# Reading a minibinder's interface with RidA

The target is the enamine deaminase RidA, of the YjgF/YER057c/UK114 family.

Target sequence: MSVELLNPDGIFKPDSYFQVGVGTGSRVVFLSGQVAQDQDGNLVGKGDLAAQAEQVYLNVAAALKGAGATFSDVVKLTVYVTDWAPEKMEQLIAGAMRAAGKLGFDPRRAITLIGVASLSSPDLLIEVEAVAIVS

Starting minibinder: SNADRVAKELMSALLQILFGFFSALNKGEDKAKSIKEAQEKANGFLKEVEKRAGEITPKQKQRLENFANELLSIAKDLEQ

In silico complex, binder last:
Amino acid sequence: MSVELLNPDGIFKPDSYFQVGVGTGSRVVFLSGQVAQDQDGNLVGKGDLAAQAEQVYLNVAAALKGAGATFSDVVKLTVYVTDWAPEKMEQLIAGAMRAAGKLGFDPRRAITLIGVASLSSPDLLIEVEAVAIVS
Amino acid sequence: SNADRVAKELMSALLQILFGFFSALNKGEDKAKSIKEAQEKANGFLKEVEKRAGEITPKQKQRLENFANELLSIAKDLEQ
Repeated sequence: MSVELLNPDGIFKPDSYFQVGVGTGSRVVFLSGQVAQDQDGNLVGKGDLAAQAEQVYLNVAAALKGAGATFSDVVKLTVYVTDWAPEKMEQLIAGAMRAAGKLGFDPRRAITLIGVASLSSPDLLIEVEAVAIVS
Repeated sequence: SNADRVAKELMSALLQILFGFFSALNKGEDKAKSIKEAQEKANGFLKEVEKRAGEITPKQKQRLENFANELLSIAKDLEQ
């Protein structure tokens, strides 16, 4: 594992993510924000946040693979969800779980979650960008 | 409120089951055993939610149940 995940003393220690990711390596990988589209650019999971989250995490994994990285190399995730409400957390996690189950990764990272009014098109519900570090 | 506190406690317990399951899969541990343990823990969690139903609102109960059933669905799909 190339990323050390920490919950340092002096701040809240969450159950579902980590406060700090520490990466060591010679290459920094930045992903464009991933949205719920397939390889042909077609929307996946219209009106379904869990389905869109699943596709987004699959797209993050595929983008990482293209850079010679895996999800284990991710030091930071930033998640944007349209019209965020706490009740949507279950759908977000369910989508991440489905992707993690298919590809065999632990999705817990240092993470920022921000509610937004809209994304690049009105049918998109979630966007995720990632930063990874590899050797 | 007390209902919010209890619902948060129950959600935290469920997330521990979830991430423990995916951590085991990520490490390449015995997949069949990990799936079965996750199913057992999720079903036990559903019984605990029913046992404590009077301490939370119906909406909170339904959300906890929906999420636990999602984990069970994922585990069932992985049994293939």

All structures and outcomes here are computed by a structure prediction model rather than measured, so real binding may differ.

## Around target Glu90 and the Asp106 loop

What does R63S do to the starting design? Binder Arg63, on helix 3, lies against target Glu90 and forms a salt bridge with it. The edit is predicted to be tolerated, ranking about level with the start, and is not kept. Serine hardly reaches Glu90, but binder Asn66 now hydrogen-bonds to that residue and binder Glu70 settles against target Arg98. These contacts may make up for the missing bridge.

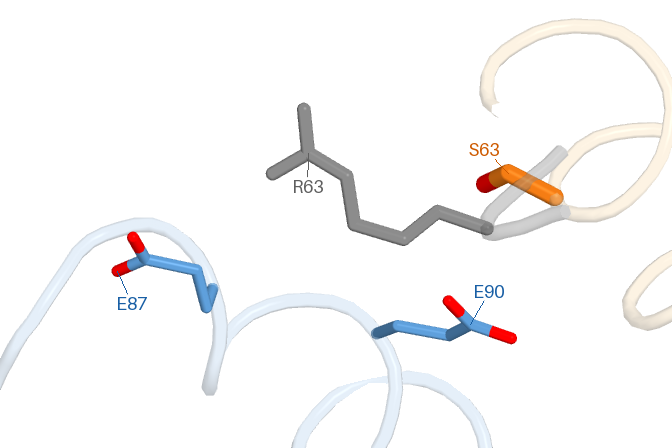
R63S near target Glu87 and Glu90, with the old side chain in gray, the new one in orange and target residues in blue. These views use one predicted model apiece and draw its polar contacts as dashes; the text counts only contacts that most of the models share.

How does N26E fare? Binder Asn26, on helix 1, rests against target loop residues Phe105 and Asp106. This mutant is predicted to bind far more tightly and becomes the best design so far. Glutamate keeps both contacts, reaches target Ser72 and hydrogen-bonds to the Asp106 backbone, while binder Glu70 gains packing against target Arg98. The longer side chain probably brings a good hydrogen-bond acceptor within reach of the loop's main chain.

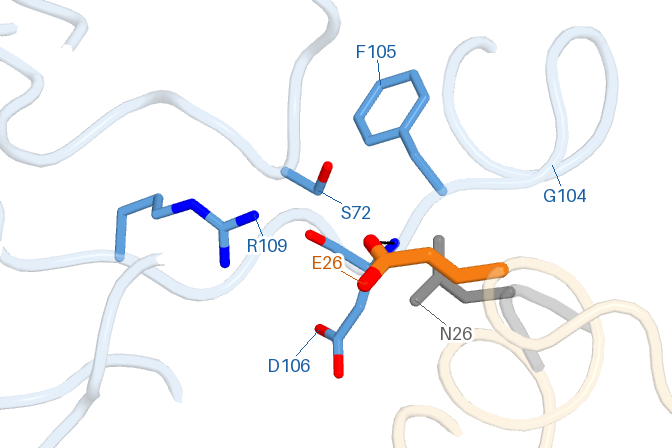
N26E beside target Ser72, Phe105, Asp106 and Arg109.

What happens when F67H swaps one ring for another? Binder Phe67, on helix 3, touches target Glu90 and Ile93. The ranking is essentially unchanged, so phenylalanine stays. Histidine meets the same residues, which suggests that a smaller, more polar ring can cover this patch about equally well.

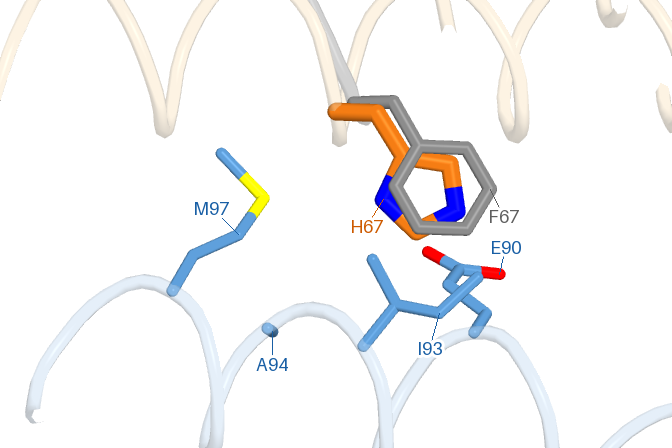
F67H facing target Glu90, Ile93, Ala94 and Met97.

## The middle of binder helix 1

What is the effect of F19M? Binder Phe19 sits against target loop residues Ser16, Pro107 and Arg108. The mutant ranks far lower than the best design so far. Methionine retains only the Arg108 contact, and a new backbone hydrogen bond between binder Glu26 and target Gly104 does not compensate. A flexible hydrophobic chain seems unable to replace a flat ring that spans both loops.

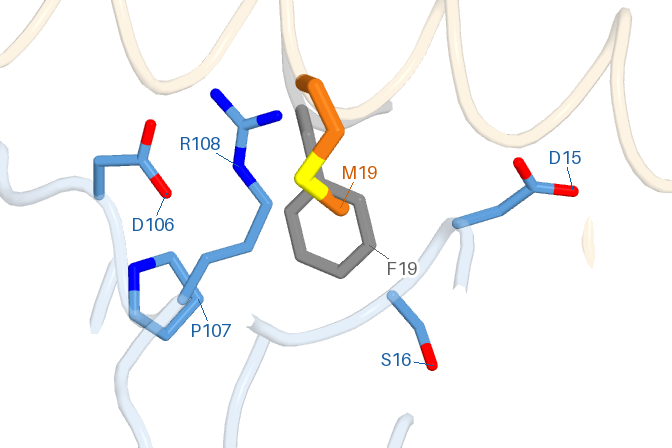
F19M among target Ser16, Pro107 and Arg108.

How does the interface respond to the larger ring of F22W? Binder Phe22 contacts target Met97, Ala100 and Pro107. Predicted binding is much weaker. Tryptophan keeps those partners and adds target Ala96, Asp106 and Arg108, but binder Phe19 loses Pro107, and binder Glu26 ends up near the like charge of Asp106. The extra bulk appears to gain its contacts at the expense of its neighbors.

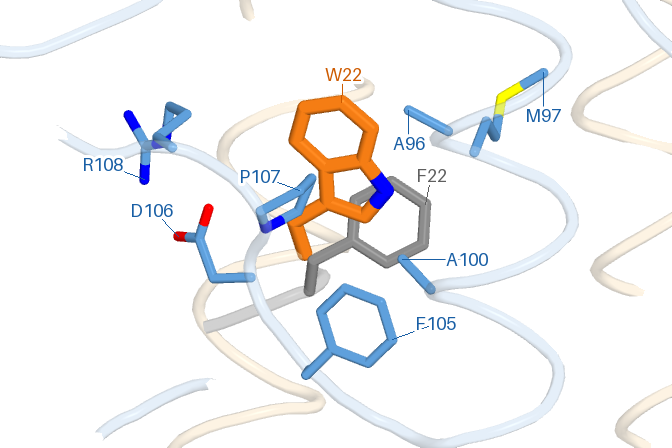
F22W with target Ala96, Met97, Ala100, Asp106, Pro107 and Arg108.

And F22N, which puts a small polar group where the same ring meets target Met97, Ala100 and Pro107? It is far inferior by the score. Asparagine touches only Pro107, and binder Glu70 no longer lies against target Met97 and Arg98. A short amide is probably a poor match for this largely nonpolar surface.

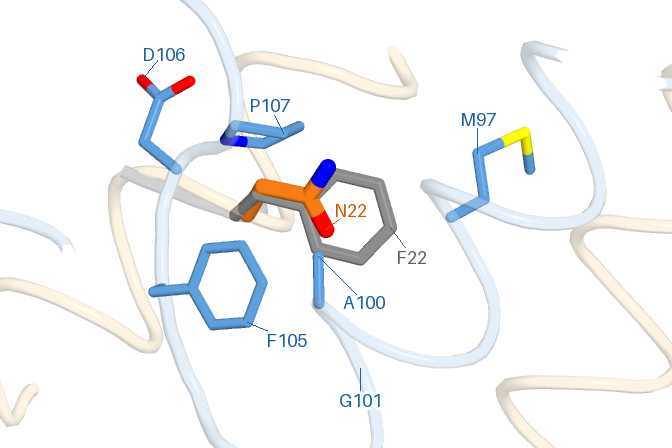
F22N near target Met97, Ala100 and Pro107.

What about a branched side chain at position 19? F19I replaces the binder ring that touches target Ser16, Pro107 and Arg108, and it is predicted to be severely damaging. The model cannot place this mutant on the target with confidence, so there are no reliable contacts to explain the result. The best design so far still carries N26E alone.

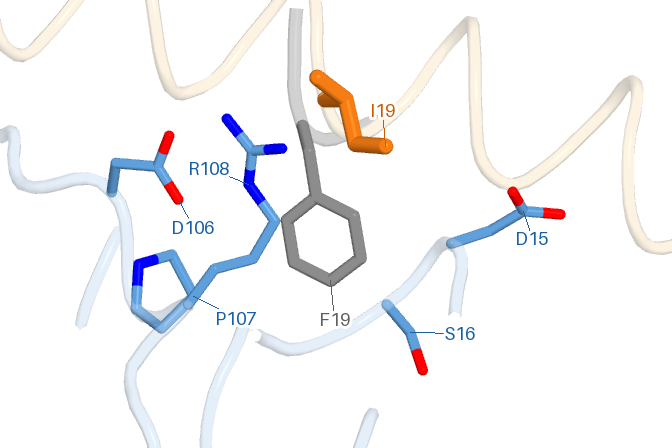
F19I shown with target Ser16, Pro107 and Arg108.

What comes of L18I, an exchange of isomers? Binder Leu18 leans on target Met97. The mutant is predicted to bind better, and L18I joins N26E in the best design so far. Isoleucine also touches Met97, so the contacts do not explain the gain. Branching closer to the backbone may simply give a better fit.

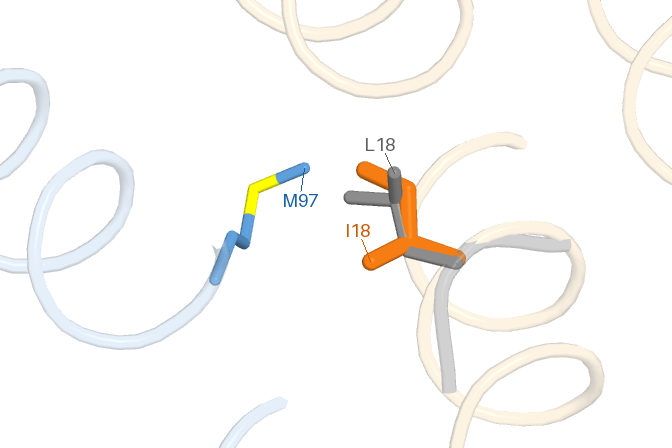
L18I next to target Met97.

Where does F22V rank? In the updated design, binder Phe22 covers target Met97, Ala100, Gly101 and Pro107. The mutant ranks much lower and is dropped. Valine touches only target Ala100 and Asp106, and binder Leu15 comes away from target Asp15. Being hydrophobic is apparently not enough here, since valine looks too short to connect Met97 with Pro107.

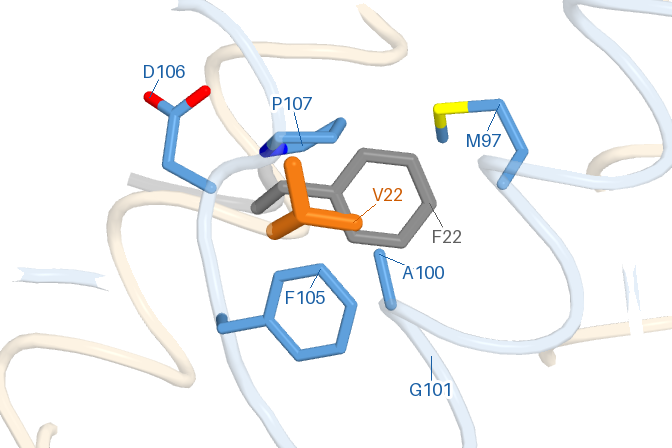
F22V with target Met97, Ala100, Asp106 and Pro107.

## The target's Met97 helix and nearby loops

What follows when E70W trades a charge for a large ring? Binder Glu70, on helix 3, lies along target Met97 and Arg98 and forms a salt bridge with the arginine. This mutant is predicted to bind more weakly. Tryptophan contacts target Glu90 and Ala94 instead, and that packing probably does not repay the loss of the charge pair and the original contacts.

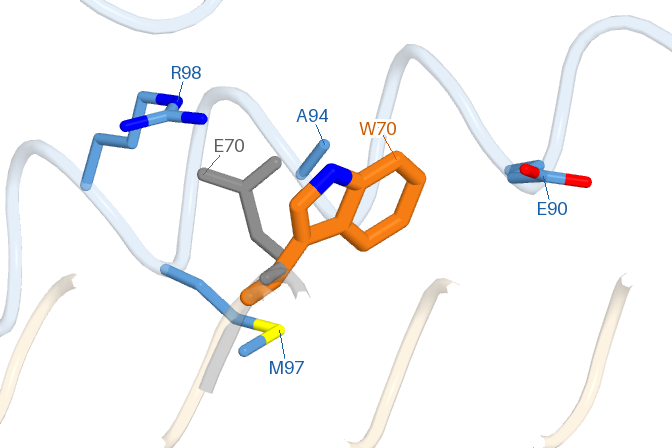
E70W alongside target Glu90, Ala94, Met97 and Arg98.

How does I18Y compare, given that binder Ile18 touches only target Met97? By the score it is far inferior. Tyrosine still meets Met97, but its surroundings shift. Binder Phe19 gains contact with Met97 as binder Glu70 loses it, binder Leu15 leaves target Asp15, and binder Glu26 makes a backbone hydrogen bond with target Gly104. The ring may be too large to fit without disturbing how the binder sits.

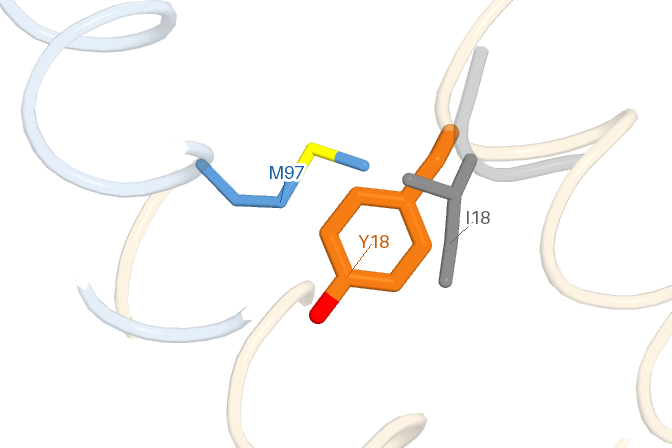
I18Y beside target Met97.

What does E26Y change? Binder Glu26 touches target Ser72, Phe105 and Asp106 and hydrogen-bonds to the Asp106 backbone. The prediction is for much worse binding. Tyrosine keeps Ser72 and Phe105 but gives up Asp106, and binder Leu25 loses target Gly104. Aromatic packing seems a poor substitute for the backbone hydrogen bond.

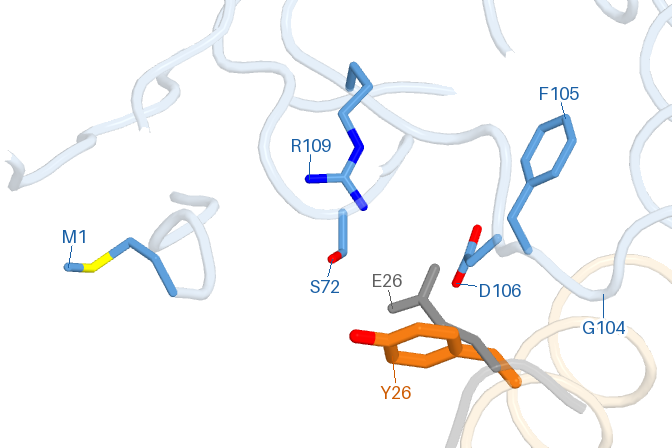
E26Y near target Ser72, Gly104, Phe105 and Asp106.

What if I74K adds a positive charge to helix 3? Binder Ile74 rests on target Met97. The edit is predicted to be highly damaging. Lysine leaves Met97 for target Gly101, touching it and hydrogen-bonding to its backbone. Meanwhile binder Leu15, Phe22 and Leu25 lose target Asp15, Pro107 and Gly104, respectively. Removing nonpolar support at Met97 may loosen helix 1 as well, a cost the new hydrogen bond does not cover.

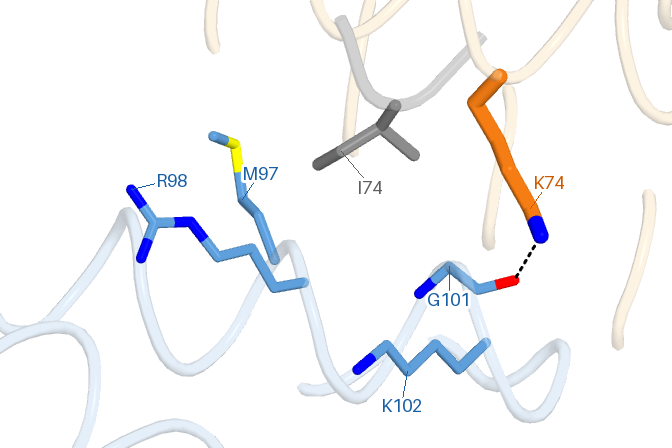
I74K with target Met97, Arg98, Gly101 and Lys102.

How does F19R play out, with arginine replacing the binder ring against target Ser16, Pro107 and Arg108? The mutant is predicted to bind far more weakly. Arginine touches target Asp15 and Arg108 and hydrogen-bonds to the Asp15 backbone, while binder Phe22 picks up target Asp106. Repulsion from Arg108 may contribute, but methionine and isoleucine also rank far lower without a charge, so losing the ring is the likelier common cause.

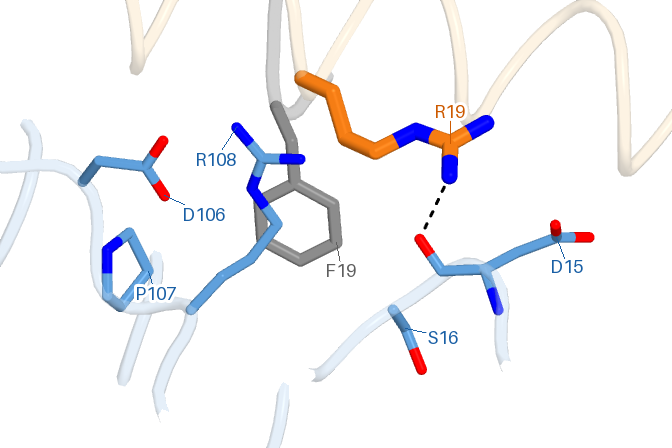
F19R among target Asp15, Ser16, Pro107 and Arg108.

What about E26H, which puts a polar ring where binder Glu26 touches target Ser72 and Phe105 and bonds to the Asp106 backbone? It ranks far lower, leaving L18I + N26E as the best design so far. Histidine touches Phe105 and hydrogen-bonds to Ser72 instead of Asp106, and binder Leu25 parts from target Gly104. The identity of the hydrogen-bond partner appears to matter at this position.

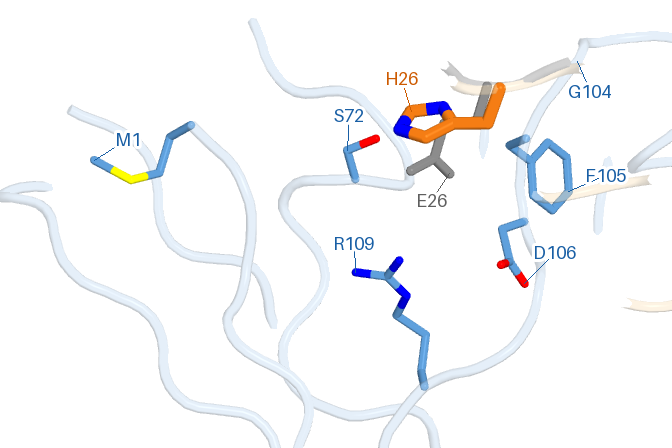
E26H beside target Ser72, Phe105 and Asp106.

## From target Glu90 to Arg109

What happens when F67L removes a ring from helix 3? Binder Phe67 contacts target Glu90 and Ile93. The edit is predicted to be advantageous and is carried into the best design so far. Leucine keeps both partners and adds target Ala94. Its branched shape may nestle against the target helix more closely than phenylalanine or histidine, neither of which makes that contact.

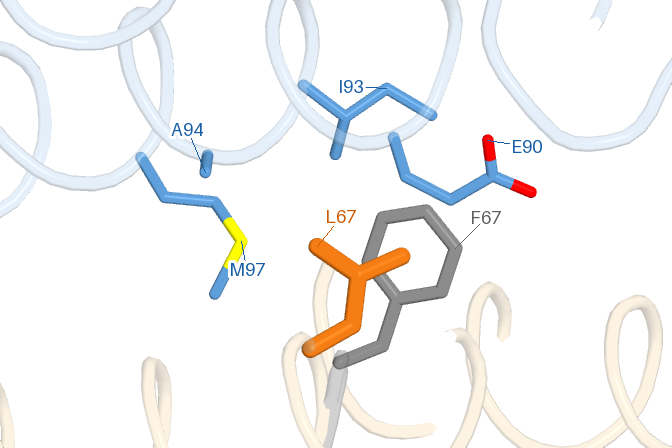
F67L facing target Glu90, Ile93 and Ala94.

How does the shorter side chain of E26T perform? In this design, binder Glu26 touches target Phe105 and Asp106, bonds to the Asp106 backbone and also forms a salt bridge with target Arg109. The mutant is predicted to bind worse and is not kept. Threonine preserves the packing but makes neither polar interaction, probably for lack of reach and charge. Elsewhere, binder Leu15 gains target Ile93 and binder Ile74 loses target Arg98.

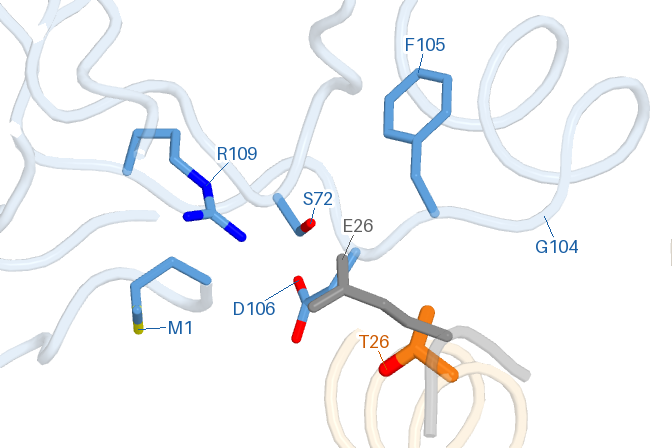
E26T near target Phe105, Asp106 and Arg109.

What does F22N do now that L18I + F67L are also present? Binder Phe22 again lies against target Met97, Ala100 and Pro107. The mutant ranks lower, though the drop is smaller than in the earlier background. Asparagine touches target Asp106 and Pro107 but neither Met97 nor Ala100, so it again seems unable to span helix and loop. The contacts give no clear reason for the milder penalty.

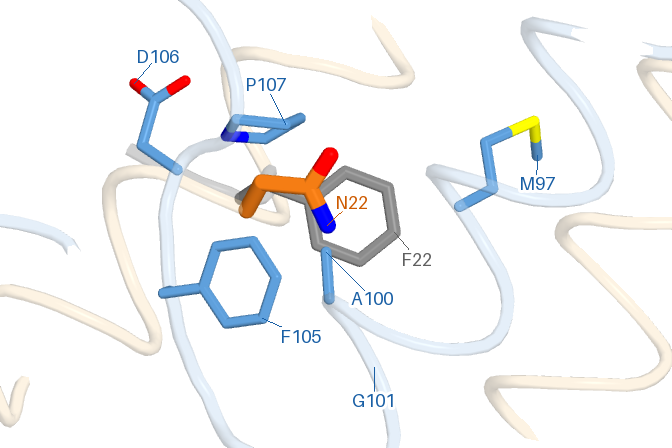
F22N with target Met97, Ala100, Asp106 and Pro107.

## The interface as a whole

The best design overall is L18I + N26E + F67L. It ranks far higher than the start, and its interface is predicted with confidence.

Final sequence: SNADRVAKELMSALLQIIFGFFSALEKGEDKAKSIKEAQEKANGFLKEVEKRAGEITPKQKQRLENLANELLSIAKDLEQ

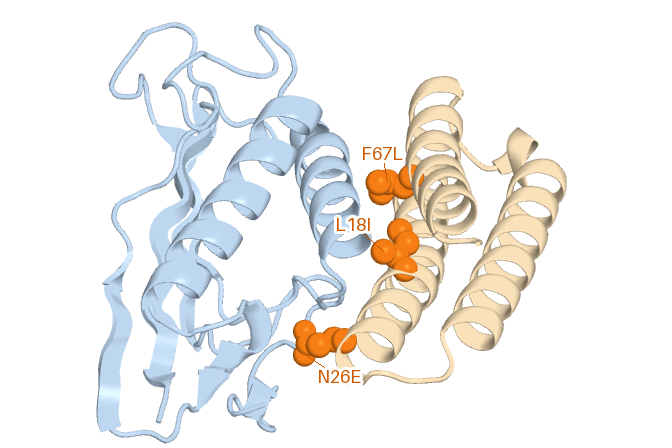
The final complex, with the target in pale blue, the binder in pale orange and the side chains that differ from the start as orange spheres.

On binder helix 1, the predictions favor phenylalanine at both 19 and 22. Phe19 links target Ser16 with Pro107 and Arg108, while Phe22 stretches from target Met97 and Ala100 to Pro107. Every replacement tried at either position ranks lower. At binder position 26 they favor glutamate, the only residue tried there that hydrogen-bonds to the target Asp106 backbone. In the final design it also pairs with target Arg109.

Against the target helix, the predictions favor medium-sized, branched nonpolar side chains: binder Ile18 and Ile74 on target Met97, and binder Leu67 on target Glu90, Ile93 and Ala94. Binder Glu70, with its salt bridge to target Arg98, is preferred over tryptophan, whereas binder Arg63 can give way to serine in the starting design with little effect.

The changes to avoid, on these predictions, are extra aromatic bulk at binder positions 18, 22 and 70, loss of the phenyl ring at 19 or 22, a ring or a short side chain at 26, and lysine at 74. Several of those mutants gain contacts and still rank lower, so weigh any new contact against what the edited residue and its neighbors give up.